Interviewer: How does a nanobody hold a surface where greasy side chains, charges and exposed backbone lie side by side?

Designer: That is the problem posed by this bacterial HTH arsR-type domain-containing protein. The site spans helical residues including E52 and L56, a loop carrying N47 and F48, and strands bearing Q80 and Y87. All structures and binding outcomes here are computed, not measured.

Interviewer: The target is: MKAAARKIGSVAGDLMPLDQLREAAERLKCTAHPHRLRIIEILFQGNFSVDEIASLCGLSQPATSGHLRLMEAKGLLKSQRAGRAVYYSVAAPQLKGIIDCVHALVSEI

The starting nanobody, our first baseline, is: QVQLVESGGGLVQAGGSLRLSCAASRRTSSINAMAWFRQAPGKEREFVAKISIAIDFTTYGDSVKGRFTISRDNAEYLVYLQMDSLKPEDTAVYYCAAQLRWTADDPGPIEFYWGQGTQVTVSS

Predicted structure:
């Protein structure tokens, strides 16, 4: 994914415009949930259907679908239908960096 | 893009065991999952087992759960179906299938590529 050009927009010159930070914060908040972090970890390992993700996470299908739809609405995931199943994949490759940071953080605790 | 070769089919008495093998070859994309399906005469193709290659996550059809085990060799894209406690109802052509991995930036078809099948016959 390519970041938007955000070189100018504040009096400080090098700072991102607050509107861009607000949008970034909404996306980051979407990742700040243990089940959604687990879903991201799973989807970096391959393509999985909603049923498979639910099984891997130990969640009900409605709860799983709710997380997945929210993450897709925020541009983090993308879905594709295959027969009766809906499959998800990572749409924002920057999530790998977030997952790596999360792993590093908890390893130091 | 994927060629699949099944082997290990044959005739076995009820209560016996067979092990099917499937090798994937000549591919240009990563495989997401490999699976076994079967089709008995006059019936629709039935899901048997699936293994997700990266994390060895397995799922099974209800009719074979507890009796069949899917596994793989990490180095070879070689997948096995161990079939124990076989019943005459397990008689079918067994098809190996592979599903290619896709990403949001390069989405491919979410379809299984199919082998030619191997016959399994369980005598009563």
């Amino acid at each position: 994914m390519k970041a938007a050009a955000r070189k100018i927009g504040s009096v400080a010159g090098d700072l991102m415009p607050l509107d861009q930070l607000r949008e970034a914060a909404e996306r980051l908040k979407c990742t700040a949930h243990p089940h959604r972090l687990r879903i991201i970890e799973i989807l970096f390992q391959g393509n999985f259907s909603v049923d498979e993700i639910a099984s891997l996470c130990g969640l009900s299908q409605p709860a799983t679908s709710g997380h997945l739809r929210l993450m897709e609405a925020k541009g983090l995931l993308k879905s594709q239908r295959a027969g009766r199943a809906v499959y998800y994949s990572v749409a924002a490759p920057q999530l790998k960096g977030i997952i790596d940071c999360v792993h590093a953080l908890v390893s130091e605790i | 893009q994927v060629q699949l070769v099944e082997s290990g089919g044959g005739l076995v008495q009820a209560g016996g065991s067979l092990r099917l093998s499937c090798a994937a070859s000549r591919r240009t994309s990563s495989i997401n999952a490999m699976a076994w399906f079967r089709q008995a005469p006059g019936k629709e193709r039935e899901f048997v087992a699936k293994i997700s290659i990266a994390i060895d996550f397995t799922t099974y059809g209800d009719s074979v759960k507890g009796r069949f085990t899917i596994s793989r060799d990490n180095a070879e894209y070689l997948v096995y179906l161990q079939m124990d406690s076989l019943k005459p109802e397990d008689t079918a052509v067994y098809y190996c299938a592979a599903q290619l991995r896709w990403t949001a930036d390069d989405p491919g078809p979410i379809e299984f590529y199919w082998g030619q099948g191997t016959q399994v016959t369980v005598s009563s």

Numbering runs sequentially along each chain, and every edit is in the binder. How does Q99L, in CDR3, affect binding?

Designer: Predicted binding suffers. Glutamine only grazes target Y87, while leucine packs against it, but binder I110 loses that ring, so the two may compete. A new salt bridge from binder E44 to target R84 doesn't compensate.

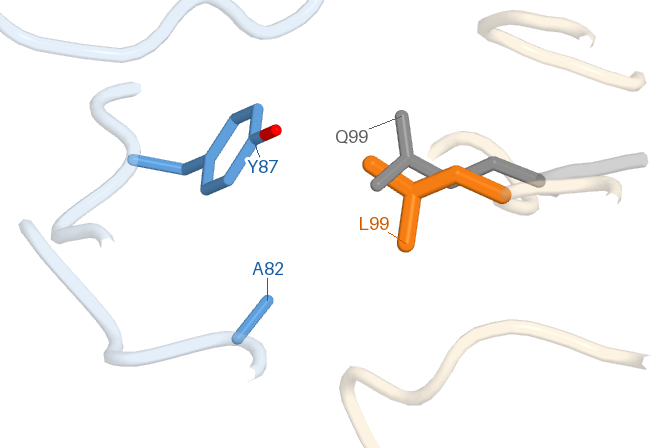
Q99L near target A82 and Y87, with the old side chain gray, the new one orange and target residues blue. Only one of the repeated predictions is pictured each time, with dashes for its possible hydrogen bonds; the text goes by what most predictions agree on, which may be fewer bonds.

Interviewer: Does A54T, in CDR2, give better affinity than the baseline?

Designer: No, predicted affinity is about equal. Threonine keeps alanine's packing on target Q45 and adds a hydrogen bond to its backbone, while binder A104 leaves target K78. The baseline stays.

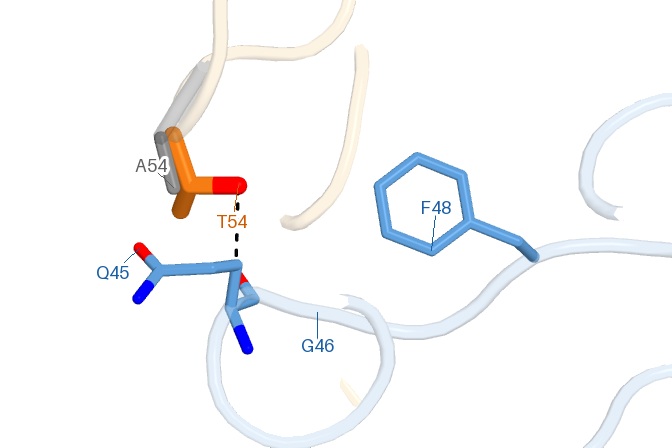
A54T beside target Q45, G46 and F48.

Interviewer: Would N32L, in CDR1, strengthen the grip?

Designer: No, the modelled grip is far weaker, with no reliable pose. Asparagine rests against target N47 and hydrogen-bonds to its backbone. Leucine's side chain cannot make that bond, which probably explains the loss.

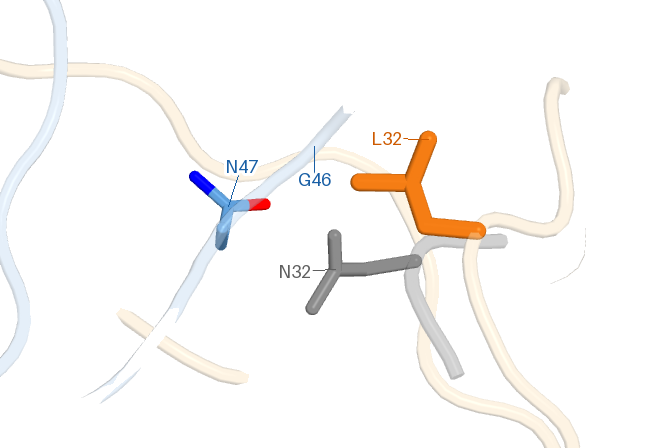
N32L beside target G46 and N47.

Interviewer: Is S52F+L100P+F112T a tighter or a looser binder?

Designer: Neither, in the prediction, so it isn't kept. In CDR2, phenylalanine retains serine's contact with target F48 and reaches target E52, but binder K50, A54 and F57 each give up a contact. In CDR3, position 100 still just brushes target N47, and 112 has no steady partner.

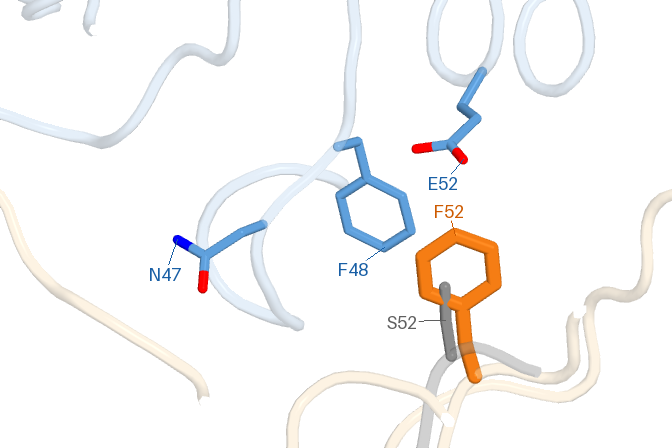
S52F among target N47, F48 and E52.

Interviewer: Rate K50E+I55L+L100V for affinity.

Designer: Most likely strongly negative, as no dependable pose is computed. In CDR2, K50 forms a salt bridge with target E52 and a hydrogen bond to Y87, while I55 nestles against Q45, F48 and L56. Placing an acid opposite an acid is the obvious suspect, though the edits aren't separated.

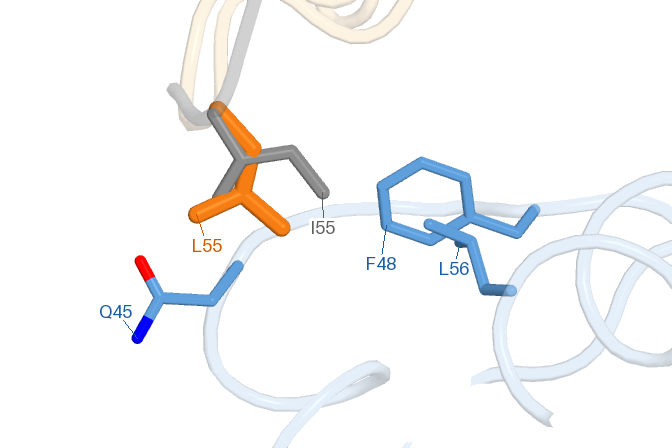
I55L overlaid on the earlier pose, with target Q45, F48 and L56.

Interviewer: Is A104F an improvement?

Designer: Yes, a predicted improvement, and it becomes the baseline. This CDR3 alanine touches target K78 and A91; phenylalanine lies against A91 and P93, nonpolar partners suited to a ring. Binder W102 gains K78 and a backbone hydrogen bond to S89, and binder Q99 settles on Y87, although I110 leaves A82. The benefit may be spread across the loop.

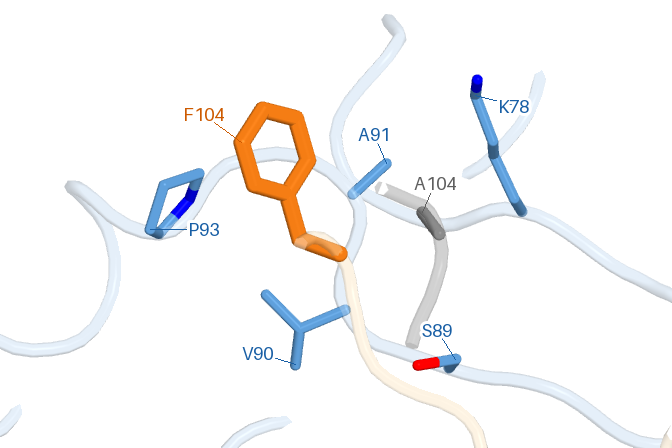
A104F with target K78, S89, V90, A91 and P93.

Interviewer: What is the effect of K50D+I55G+F104Y?

Designer: Predicted binding suffers badly, and the placement is uncertain. Aspartate puts a negative charge where lysine pairs with target E52, glycine removes the side chain covering F48 and L56, and tyrosine adds a hydroxyl near A91 and P93. Any could contribute.

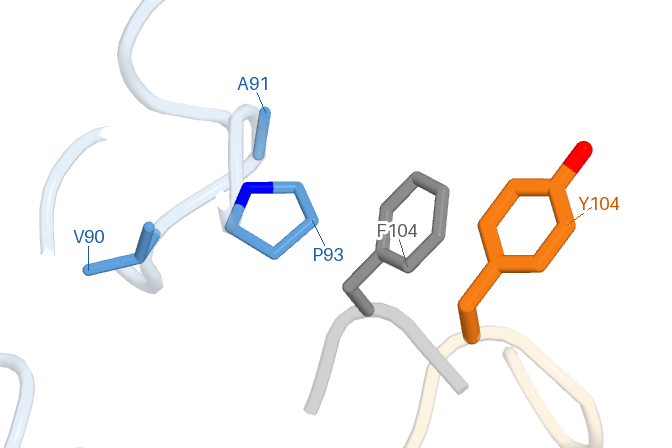
F104Y overlaid on the earlier pose, with target V90, A91 and P93.

Interviewer: Does K50P+A54L+F104I bring better affinity?

Designer: No, computed affinity is much poorer, without a trustworthy pose. Proline cannot supply lysine's salt bridge and constrains the backbone. Leucine adds bulk beside target Q45, and isoleucine replaces the ring at P93, so blame can't be assigned.

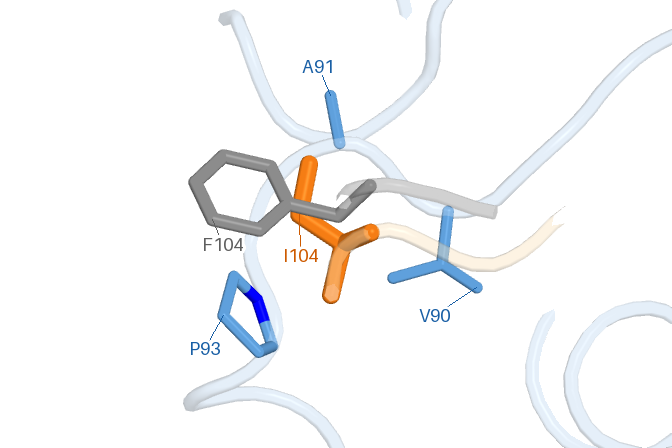
F104I overlaid on the earlier pose, with target V90, A91 and P93.

Interviewer: Would I110T, in CDR3, firm up the hold?

Designer: No, it is expected to weaken it. Isoleucine contacts target N47, Q80 and Y87, with a backbone hydrogen bond to Q80. Threonine only packs against Q80 and A82. Binder W102 gains a hydrogen bond to Q80 but loses K78, S79 and Y88. The larger nonpolar side chain seems to seat this loop better.

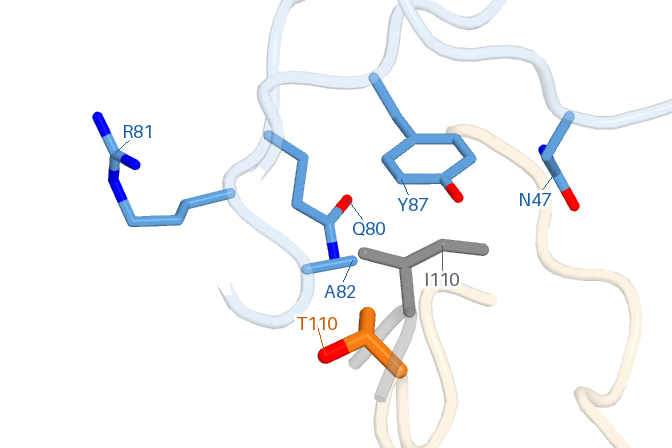
I110T with target N47, Q80, A82 and Y87.

Interviewer: Tighter or looser with N32D+R101I+F104A?

Designer: Far looser by prediction, with no convincing pose. Aspartate lacks the amide donor that N32 can offer target N47's backbone. Isoleucine at CDR3 position 101 cannot copy arginine's hydrogen bond to target F44's backbone, and alanine removes the ring at P93. Their individual costs are unknown.

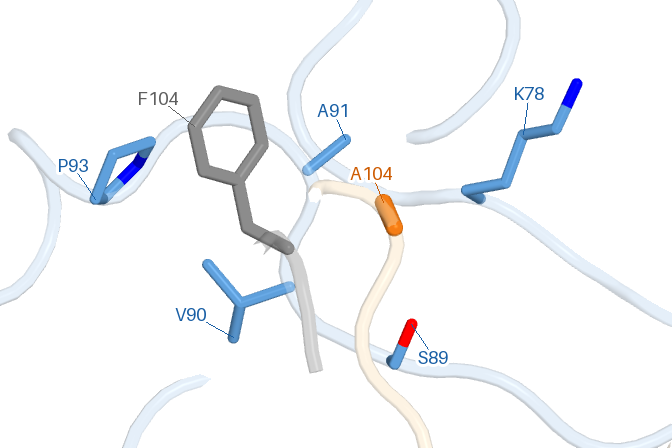
F104A with target K78, S89, V90, A91 and P93.

Interviewer: Is L100M positive, negative or null for affinity?

Designer: Most likely null in the model, and not carried forward. Both side chains merely skim target N47, so there seems little to gain. Binder W102 loses target Y87 without evident cost.

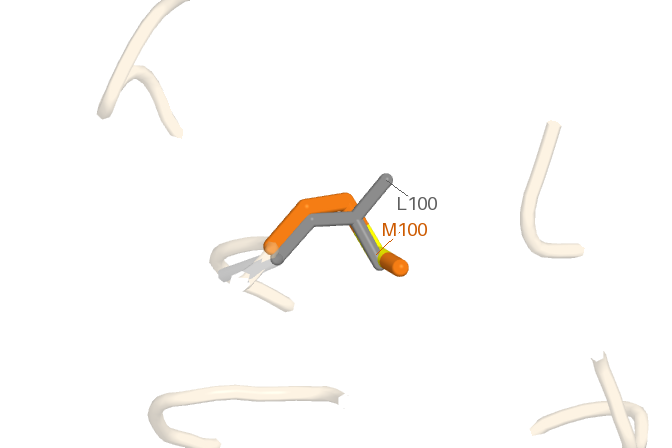
L100M, with no target residue close enough to be drawn.

Interviewer: Does A54Y+F57G+F104Y improve on the baseline?

Designer: No, it's a large predicted step backward, with the pose unresolved. Glycine strips away the CDR2 ring lying on target E52 and L56, tyrosine 54 may crowd Q45, and tyrosine 104 brings a hydroxyl to a nonpolar patch. None is tested alone.

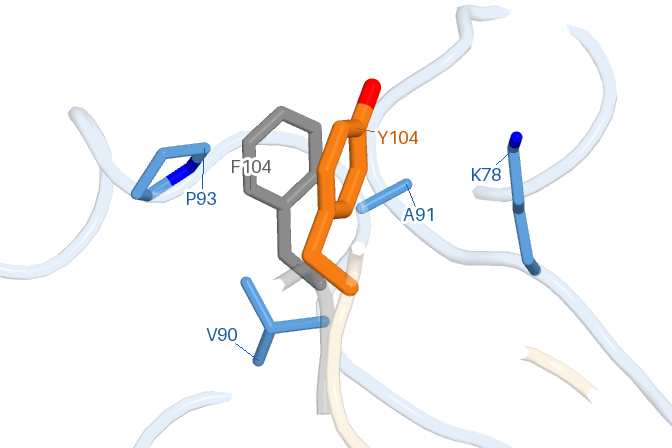
F104Y overlaid on the earlier pose, with target K78, V90, A91 and P93.

Interviewer: How would you characterise S52H?

Designer: Favourable: predicted binding improves, making this the baseline. Serine reaches only target F48. Histidine keeps that contact, and both packs against and hydrogen-bonds to target E52, though binder W102 loses Y87. A ring with a polar donor plausibly suits an aromatic and an acid lying together.

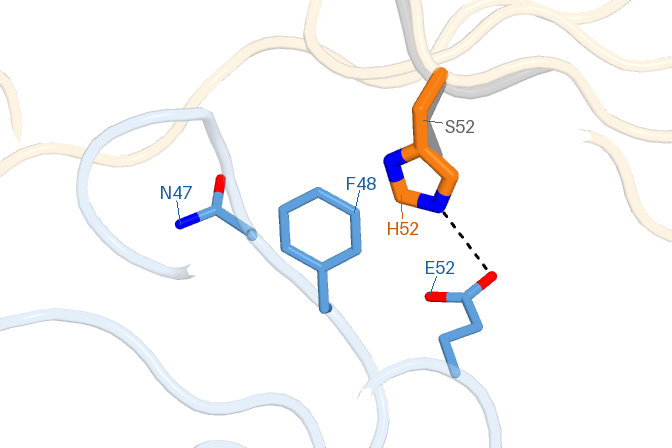
S52H among target N47, F48 and E52.

Interviewer: Does H52F+R101K+F104A raise affinity?

Designer: No, modelled affinity is poorer. Phenylalanine preserves the packing but cannot hydrogen-bond to target E52. Lysine loses arginine's contacts with target F44 and G46, alanine loses P93, and binder I110 drops its backbone bond to Q80. The losses may add up.

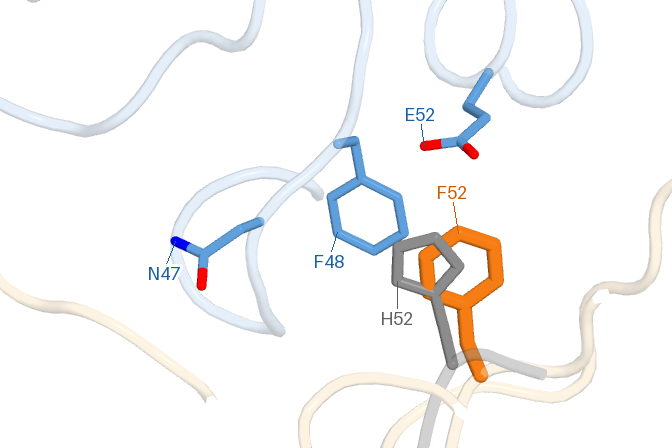
H52F among target N47, F48 and E52.

Interviewer: Would K50R strengthen the grip?

Designer: No, the predicted grip weakens greatly. Arginine keeps the salt bridge to target E52 but loses the hydrogen bond to Y87. CDR3 contacts also shift, with W102 leaving target K78 and F104 leaving P93. Charge alone appears insufficient; lysine's slimmer shape probably matters too.

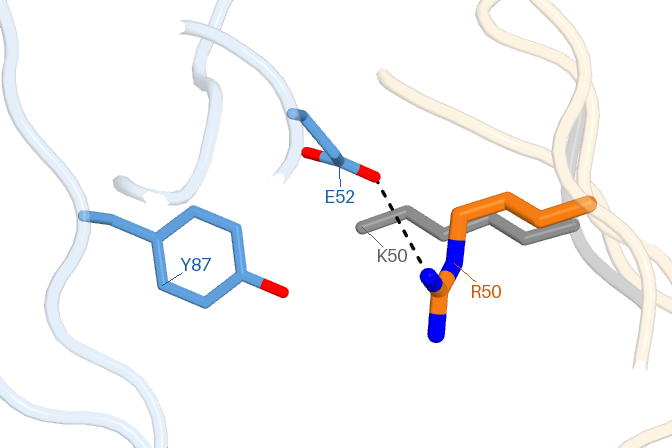
K50R with target E52 and Y87.

Interviewer: Is R101L tighter or looser?

Designer: Neither; computed affinity matches the baseline, which stays. Leucine still rests on target G46, so arginine's hydrogen bond to the F44 backbone looks dispensable.

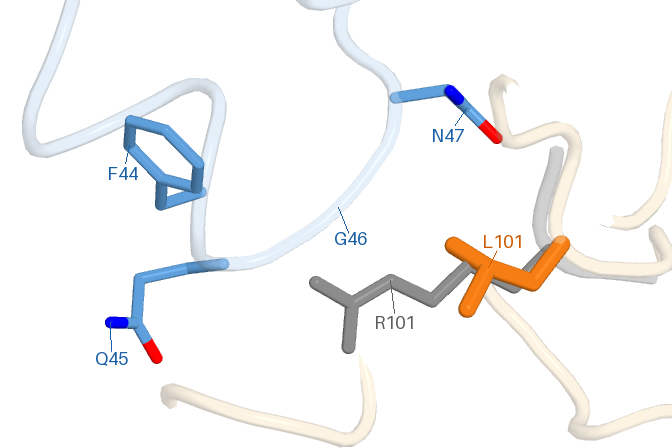
R101L beside target F44, Q45, G46 and N47.

Interviewer: How do you rate T59V+F104A+E111K?

Designer: Most likely positive, according to the model, and all are carried forward. In CDR2, valine packs against target E52, which threonine hardly reaches. Alanine 104 trades target P93 for K78 and A91, while binder I110 and F112 gain A82. CDR3 position 111 has no steady contact before or after. No single edit can take credit, but the ring at 104 is evidently optional here.

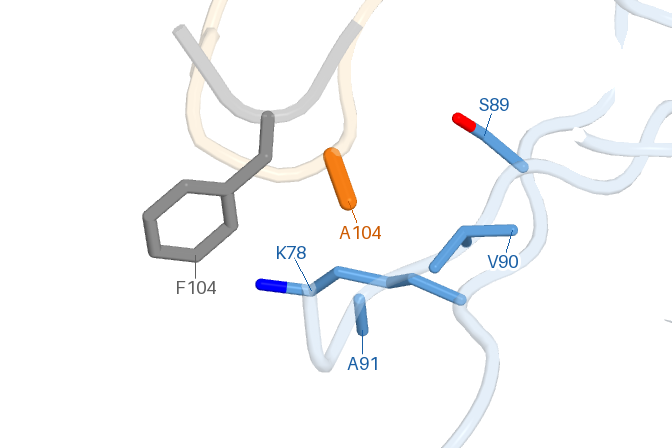
F104A with target K78, S89, V90 and A91, the old binder overlaid on the new pose.

Interviewer: Is F57I+Q99S+R101N an improvement?

Designer: No, it's a big step backward in prediction, and no firm pose emerges. Isoleucine replaces the broad ring covering target E52, S55 and L56, serine shortens the side chain meeting Y87, and asparagine changes the residue on G46. Lost packing is plausible, but the cause isn't isolated.

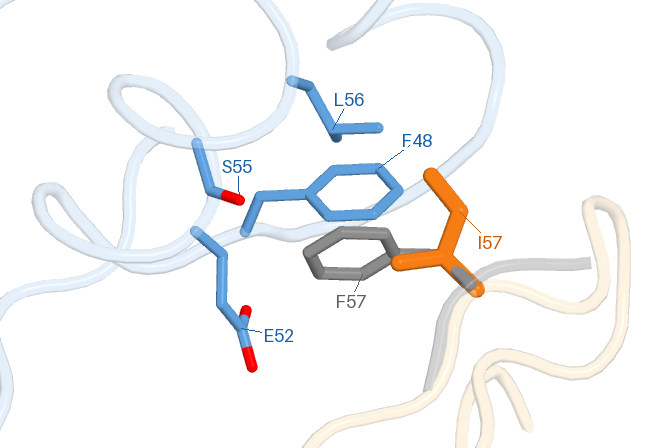
F57I overlaid on the earlier pose, with target F48, E52, S55 and L56.

Interviewer: Which design comes out best overall?

Designer: The mutant carrying S52H+T59V+E111K, with position 104 back at alanine. It is predicted to bind far better than the start, with a confidently modelled interface: QVQLVESGGGLVQAGGSLRLSCAASRRTSSINAMAWFRQAPGKEREFVAKIHIAIDFTVYGDSVKGRFTISRDNAEYLVYLQMDSLKPEDTAVYYCAAQLRWTADDPGPIKFYWGQGTQVTVSS

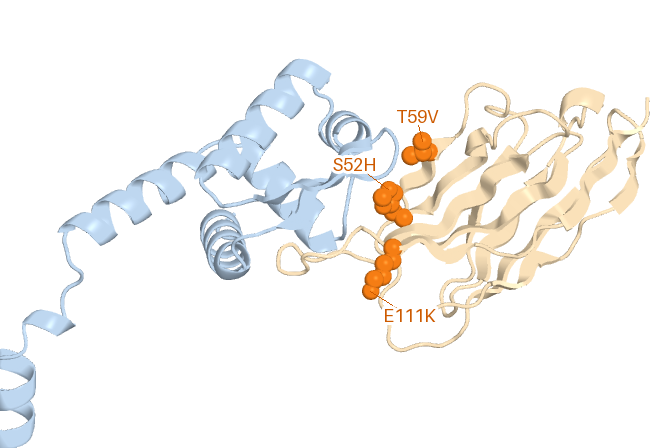
The final complex, target pale blue and binder pale orange, with side chains that differ from the start as orange spheres.

Interviewer: So what does this target want from a binder?

Designer: The predictions favor lysine at binder position 50, linking target E52 and Y87, histidine at 52, bridging F48 and E52, and asparagine at 32 for the N47 backbone. Nonpolar I55, F57 and V59 cover the helical side, though their separate contributions are untested. Along the strands, the models favor isoleucine at 110 and glutamine over leucine at 99, with W102 making broad contact and the backbones of G108 and I110 bonding to target Q80.

Positions 100 and 101 tolerate some substitution, 54 accepts small side chains, and 104 takes alanine or phenylalanine depending on context. The predictions argue against replacing K50, even with arginine, putting leucine at 32, or shrinking I110 to threonine.